Designing a minibinder against a Bacteroides DUF4248 protein

The target was a DUF4248 domain-containing protein from Bacteroides, possibly just one domain of it: MYYPDQPFLIRTYKKSELAHLYNPNVCLKVALQILRRWIVYNLPLLQELEQEGYRARNRLLSPRQVATIIRYLGEP

Its site combined a partly hydrophobic helical surface with an arginine-rich loop. The binder started as this 80-residue sequence: QQQKSKAKGGGMSYEQLLEEELANLDQDIEDAEQMLYDVKSYHKDDSEPVKKVIKKLEKDLKQYKKERKEAKKELKKAQQ

Predicted structure:
């Protein structure tokens, strides 16, 4: 296997799915914690996501929210 | 954000539906509390954007706890 990453598709993701893609070597609870902190620590990202309907309770991320996260944090 | 699964859970009792709602609300409260803690811990200034996020999270937490109180009341009635 040569070394390109798998293509990342912009689509609906579970928050847990995206968290795992960013940090695959930790348990899911820790991966979610890390993703939340990355979002919260980047206030412009958090504010833009909230304008797009992001809430702490949501389990799904819309394609728009996923695109916004990737724009700030990079592709997983 | 209320999910309706009644049609798919035809064998699920009203009591079981309330228990599931309570578990979801407990998770919602935990998620909001963790986010509130992280916001306050990292953004220690009193800037307007930070205050707005905190105020919204606190409002959400108050609402979730109210919903949990009501669901617990309904569960208690269903168990009698």
């Amino acid at each position: 296997m040569y070394y390109p990453d798998q293509p990342f598709l912009i689509r609906t993701y579970k928050k847990s799915e995206l968290a795992h893609l960013y940090n695959p070597n930790v348990c899911l609870k820790v991966a979610l914690q890390i993703l939340r902190r990355w979002i919260v620590y980047n206030l412009p990202l958090l504010q833009e996501l909230e304008q797009e309907g992001y809430r702490a309770r949501n389990r799904l991320l819309s394609p728009r929210q996923v695109a916004t996260i990737i724009r700030y944090l990079g592709e997983p | 954000q209320q999910q309706k699964s009644k049609a798919k859970g035809g064998g699920m009792s009203y009591e079981q539906l309330l228990e599931e709602e309570l578990a979801n609300l407990d998770q919602d409260i935990e998620d909001a509390e963790q986010m509130l803690y992280d916001v306050k811990s990292y953004h220690k200034d009193d800037s307007e954007p930070v205050k707005k996020v905190i105020k919204k999270l606190e409002k959400d937490l108050k609402q979730y706890k109210k919903e949990r109180k009501e669901a617990k009341k309904e569960l208690k009635k269903a168990q009698q």

The binder's first helix lay across target Arg36, Arg37, Val40 and Tyr41 and reached Ala56, Arg57 and Arg59 in the target's loop. Its second helix met target Leu46, Arg55 and Arg57. All structures and outcomes here were computed with a structural model, and none was verified by measurement. Each round made changes to the working design, meaning the best binder so far.

1. Binder valine 50 went to alanine and valine 53 to glutamate. Val50 had grazed target Leu43, and Val53 had rested on target Leu46. The mutations were predicted to compromise affinity and were dropped. No reliable pose emerged, perhaps because a charge was poorly tolerated beside the target's leucines.

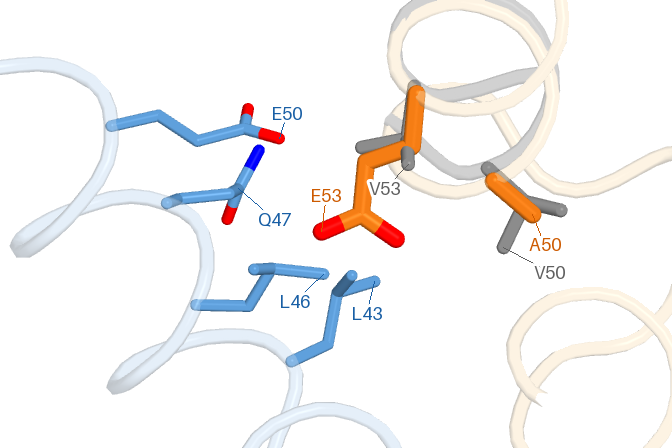
Valine 50 to alanine and valine 53 to glutamate on the earlier pose, with old side chains gray, new ones orange, and target Leu43, Leu46, Gln47 and Glu50 blue. These views use one predicted model apiece and draw its polar contacts as dashes; the description keeps to bonds found in a majority of the models.

2. Methionine 35 went to asparagine and aspartate 38 to tryptophan. The methionine had touched target Val40, Leu46 and Ala56, while the aspartate had formed salt bridges with target Arg36 and Arg37. Swapped into the working design, the changes severely impaired predicted binding and were discarded. The binder could not be placed confidently, plausibly because hydrophobic packing and charge pairing were removed together.

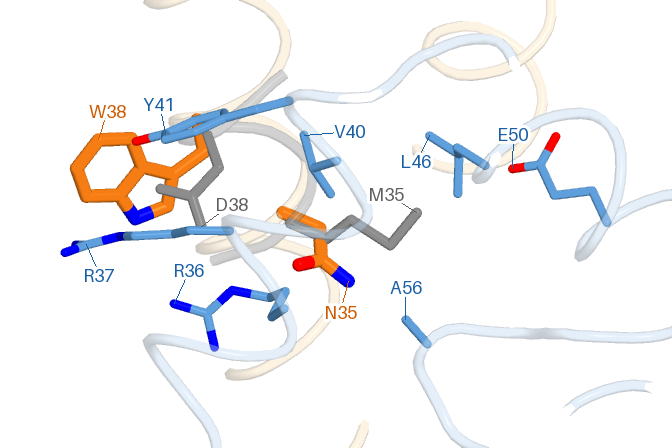
Methionine 35 to asparagine and aspartate 38 to tryptophan on the earlier pose, near target Arg36, Arg37, Val40, Leu46 and Ala56.

3. Tyrosine 64 went to glutamate and glutamate 67 to tyrosine. The tyrosine had lain against target Arg57, which the glutamate only brushed. The model expected binding to fall, so neither stayed. The new pose was uncertain, but a ring one helical turn away may have been no substitute for the original.

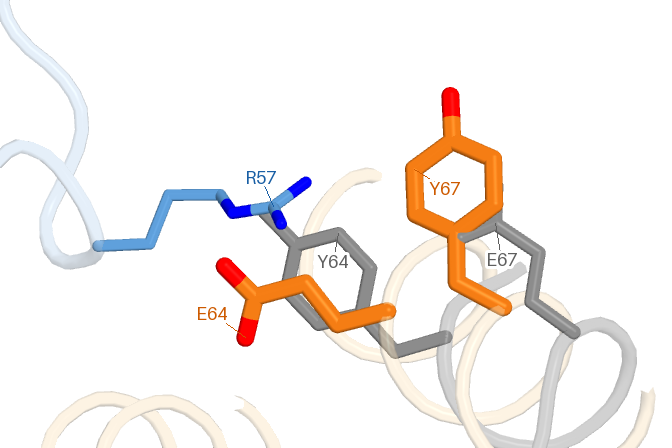
Tyrosine 64 to glutamate and glutamate 67 to tyrosine beside target Arg57.

4. Aspartate 28 went to arginine and tyrosine 42 to tryptophan. The aspartate had paired with target Arg57 and Arg59, and the tyrosine had leaned on target Tyr41. The mutations badly compromised predicted affinity and were rejected. No dependable complex resulted. Repulsion between arginines was a likely cause, though the bulkier ring could also have contributed.

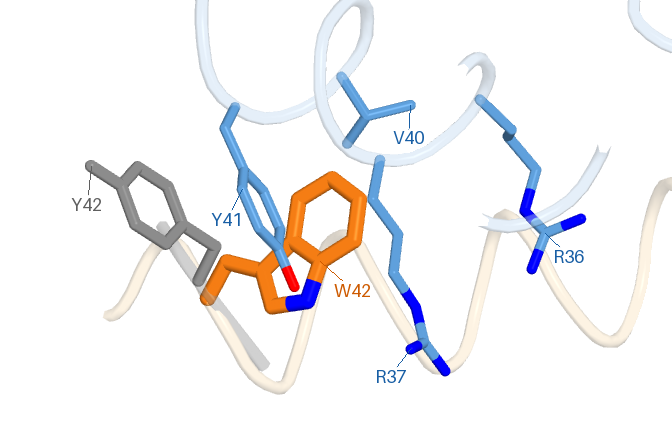
Tyrosine 42 to tryptophan on the earlier pose, with target Arg36, Arg37, Val40 and Tyr41.

5. Leucine 25, at the edge of target Arg57, went to tyrosine, and tyrosine 42, against target Tyr41, went to arginine. The changes greatly impaired modelled binding and were set aside. The pose was unresolved. Trading an aromatic contact for a positive charge probably suited this basic site poorly.

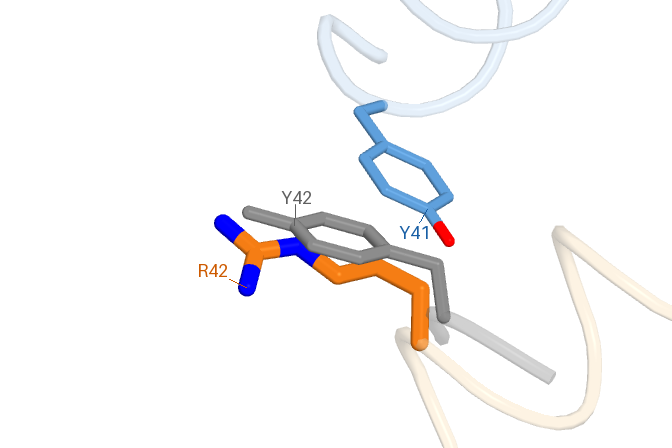
Tyrosine 42 to arginine beside target Tyr41.

6. Valine 53 went to asparagine and lysine 56 to leucine. The valine had contacted target Leu46, and the lysine had sat near the like charge of target Arg55. Binding was expected to fall sharply, so the starting design remained. No convincing pose appeared. As in round 1, a polar residue at 53 may have spoiled hydrophobic packing, outweighing any relief from repulsion.

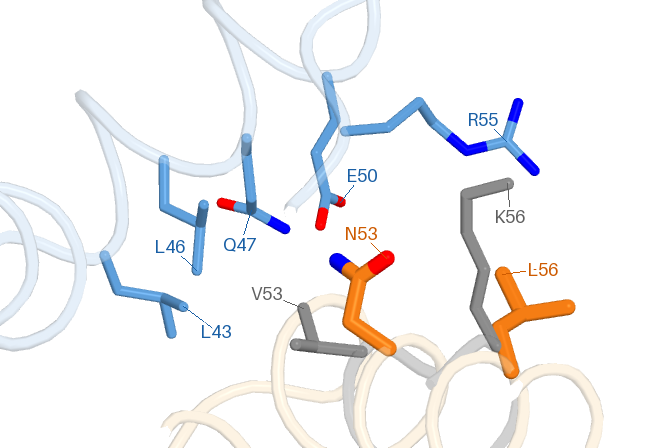
Valine 53 to asparagine and lysine 56 to leucine on the earlier pose, near target Leu43, Leu46 and Arg55.

7. Glutamate 20, which had no steady target contact, went to aspartate, and aspartate 28, salt-bridged to target Arg57 and Arg59, went to alanine. The mutations boosted predicted affinity and entered the working design. Binder Ala28 lost both bridges but still lay against target Arg57, while Asp20 had no regular partner. Binder Met35 traded target Leu46 for Arg36, and binder His43 gained target Leu43. A smaller residue at 28 may have let the helix settle differently, although neither change was tested alone.

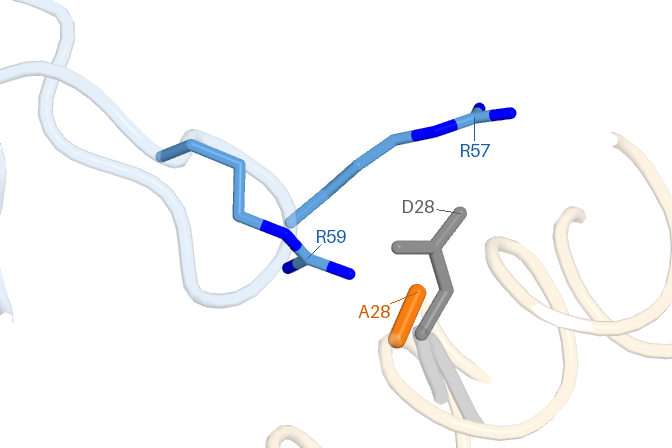
Aspartate 28 to alanine beside target Arg57 and Arg59.

8. Lysine 6, a loop residue without lasting target contact, went to glycine, and glutamate 67, by now salt-bridged to target Arg57, went to aspartate. The changes did not appreciably alter computed binding and were not kept. Binder Gly6 stayed unengaged and Asp67 preserved the bridge, suggesting that either acid could reach.

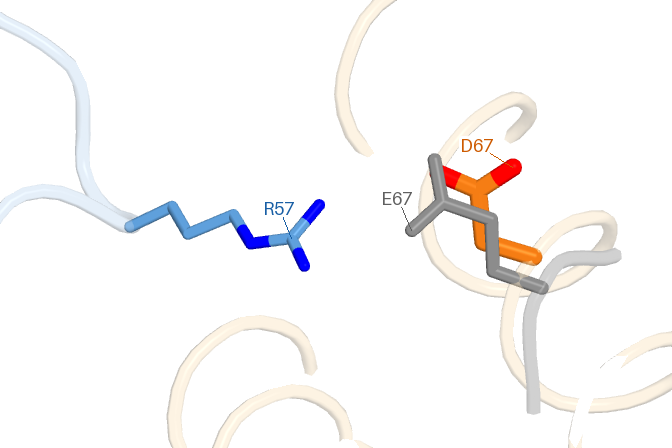
Glutamate 67 to aspartate beside target Arg57.

9. Aspartate 31 went to glutamate and alanine 32 to isoleucine. The aspartate had paired with target Arg59, and the alanine had skimmed target Ala56. The model expected binding to hold, and the working design stood. Binder Glu31 bridged to target Arg36 instead, and binder Leu25 gained target Arg57. Binder Ile32 settled against target Ala56 as Met35 lost it, so gains and losses apparently cancelled.

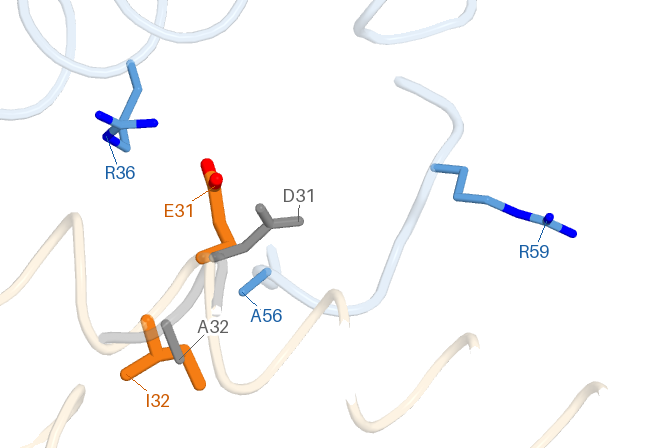
Aspartate 31 to glutamate and alanine 32 to isoleucine, with target Arg36, Ala56 and Arg59.

10. Valine 50 went to alanine and aspartate 60 to phenylalanine. They had only lightly touched target Leu43 and Arg55, respectively. The mutations were predicted to compromise affinity severely and were dropped. There was no trustworthy pose, and such faint contacts explained little, though losing an acid near an arginine may have mattered.

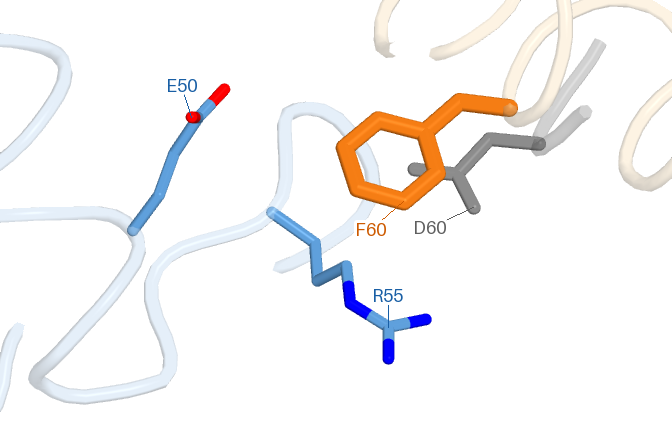
Aspartate 60 to phenylalanine near target Glu50 and Arg55.

11. Lysine 56, lying against target Arg55, went to arginine, and glutamine 63, with no stable target contact, went to glutamate. In the working design the changes boosted predicted binding, and both were retained. Binder Arg56 kept the same like-charge contact, Glu63 stayed free, and the distant Tyr42 gained target Arg37 and Val40. The local contacts did not explain the gain. Arginine stacking and a more negative binder surface were both possibilities.

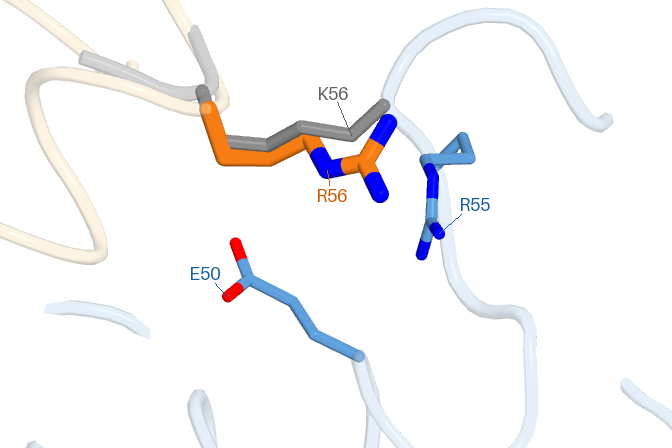
Lysine 56 to arginine near target Glu50 and Arg55.

12. Glutamate 30, which lacked a steady partner, went to lysine, and glutamate 67, paired with target Arg57, went to aspartate. The model expected binding to rise, and both were carried forward. Binder Lys30 remained free and Asp67 kept its bridge. Binder Asp20 and Asp31 gained salt bridges to target Arg59 and Arg36, respectively, and binder Asn24 hydrogen-bonded to the backbone of target Arg57. Meanwhile, binder Gln34 and Asp38 lost polar bonds to target Arg36, and binder Met35 left target Ala56. Since Asp67 had shown no benefit in round 8, Lys30 or the combination may have shifted the first helix.

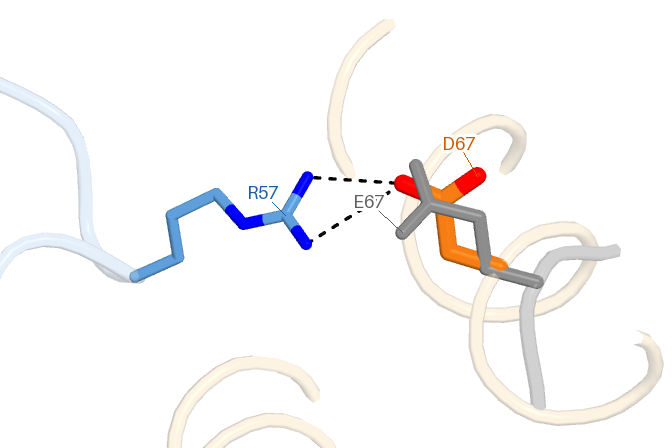
Glutamate 67 to aspartate next to target Arg57.

13. Tyrosine 42 went to aspartate and arginine 56 to tyrosine. The tyrosine had covered target Val40 and Tyr41, and the arginine had lain along target Arg55. The mutations heavily compromised modelled affinity and were rejected. No clear pose was found. As in round 5, replacing the ring at 42 with a charge probably cost useful packing.

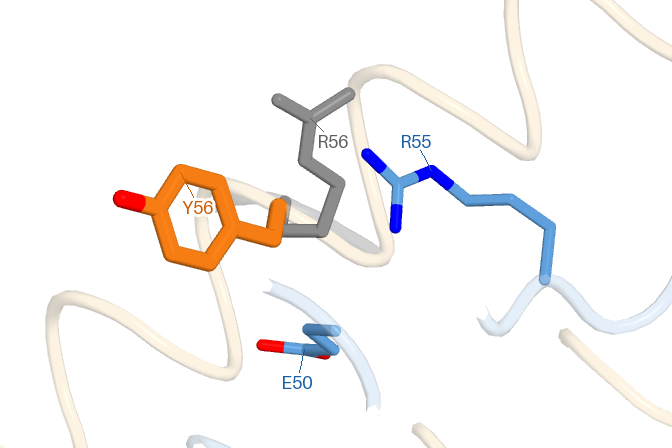
Arginine 56 to tyrosine on the earlier pose, near target Glu50 and Arg55.

14. Aspartate 20, bridged to target Arg59, went to alanine, and valine 50, just touching target Leu43, went to leucine. The changes strongly impaired predicted binding and were discarded. Binder Leu50 still only grazed its neighbor. Binder Ala20 lost the bridge, Asn24 lost its backbone bond to target Arg57 and its packing against Arg59, and binder His43 lost its bond to the backbone of target Tyr41. The aspartate may have steadied a wider network.

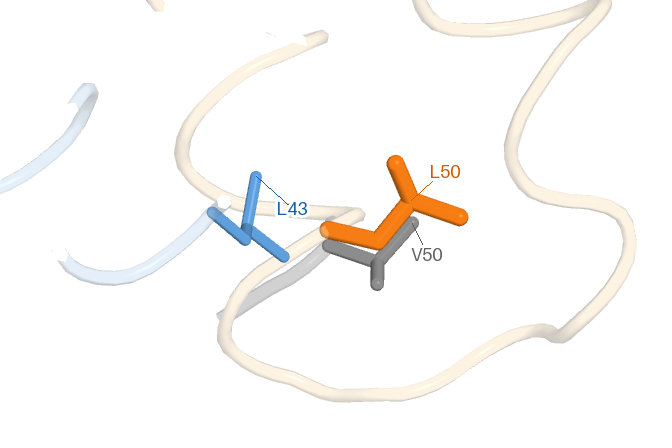
Valine 50 to leucine beside target Leu43.

15. Glutamine 34 went to aspartate and histidine 43 to leucine. The glutamine had rested on target Arg36. The histidine, in the loop between the binder's helices, had touched target Leu43 and hydrogen-bonded to the backbone of target Val40 and Tyr41. Binding was expected to fall steeply, and neither change stayed. The pose became unreliable, possibly because a leucine side chain cannot make those hydrogen bonds.

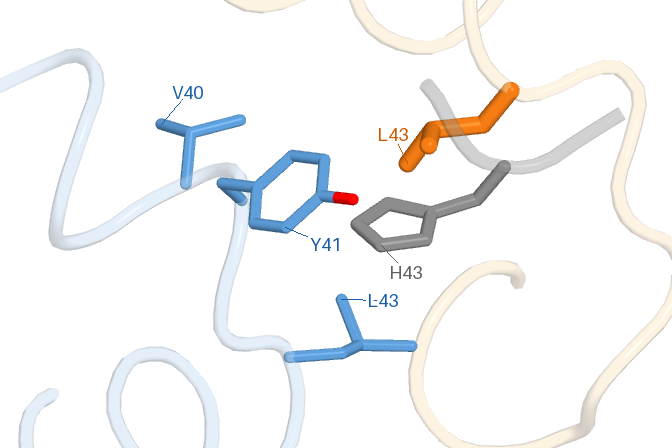
Histidine 43 to leucine on the earlier pose, with target Val40, Tyr41 and Leu43.

16. Aspartate 20, the partner of target Arg59, went to alanine, and alanine 28, against target Arg57, went to isoleucine. The mutations greatly compromised predicted affinity and were dropped. Binder Ile28 kept its contact, but the salt bridge vanished, along with the same binder Asn24 contacts as in round 14. That repetition pointed to the loss of Asp20, without excluding crowding at 28.

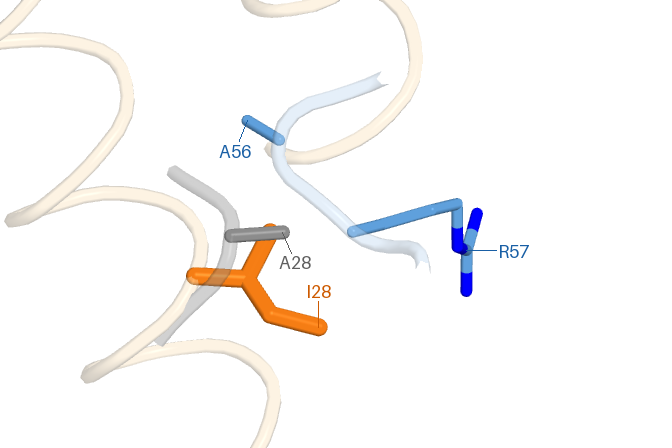
Alanine 28 to isoleucine near target Ala56 and Arg57.

The best design came from round 12 and was predicted to bind far better than the start. It carried Asp20, Ala28, Lys30, Arg56, Glu63 and Asp67: QQQKSKAKGGGMSYEQLLEDELANLDQAIKDAEQMLYDVKSYHKDDSEPVKKVIKRLEKDLKEYKKDRKEAKKELKKAQQ

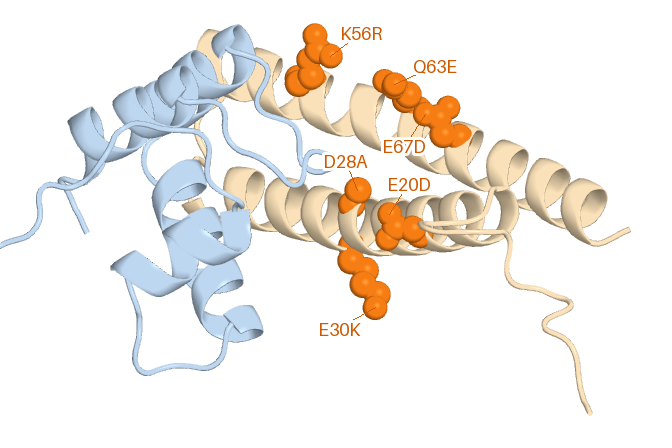
The final complex, with the target pale blue, the binder pale orange and side chains that differ from the start as orange spheres.

Because changes came in pairs, preferences at single positions remained inferences. The predictions favored well-placed acids facing the target's arginines: binder Asp20 at Arg59, supported by binder Asn24, along with Asp60 at target Arg55, Glu21 and either acid at 67 by target Arg57, and an acid at 31 by target Arg36. Not every salt bridge was needed, since the best design had a small alanine at 28.

Along the target's helical surface, they favored hydrophobic side chains at binder positions 35 and 53, tyrosine at 42 and a hydrogen-bonding histidine at 43. They disfavored designs with polar residues at 35 or 53, a charge at 42, leucine at 43, large residues at 28, or the loss of binder Asp20, Asp60 or Tyr64.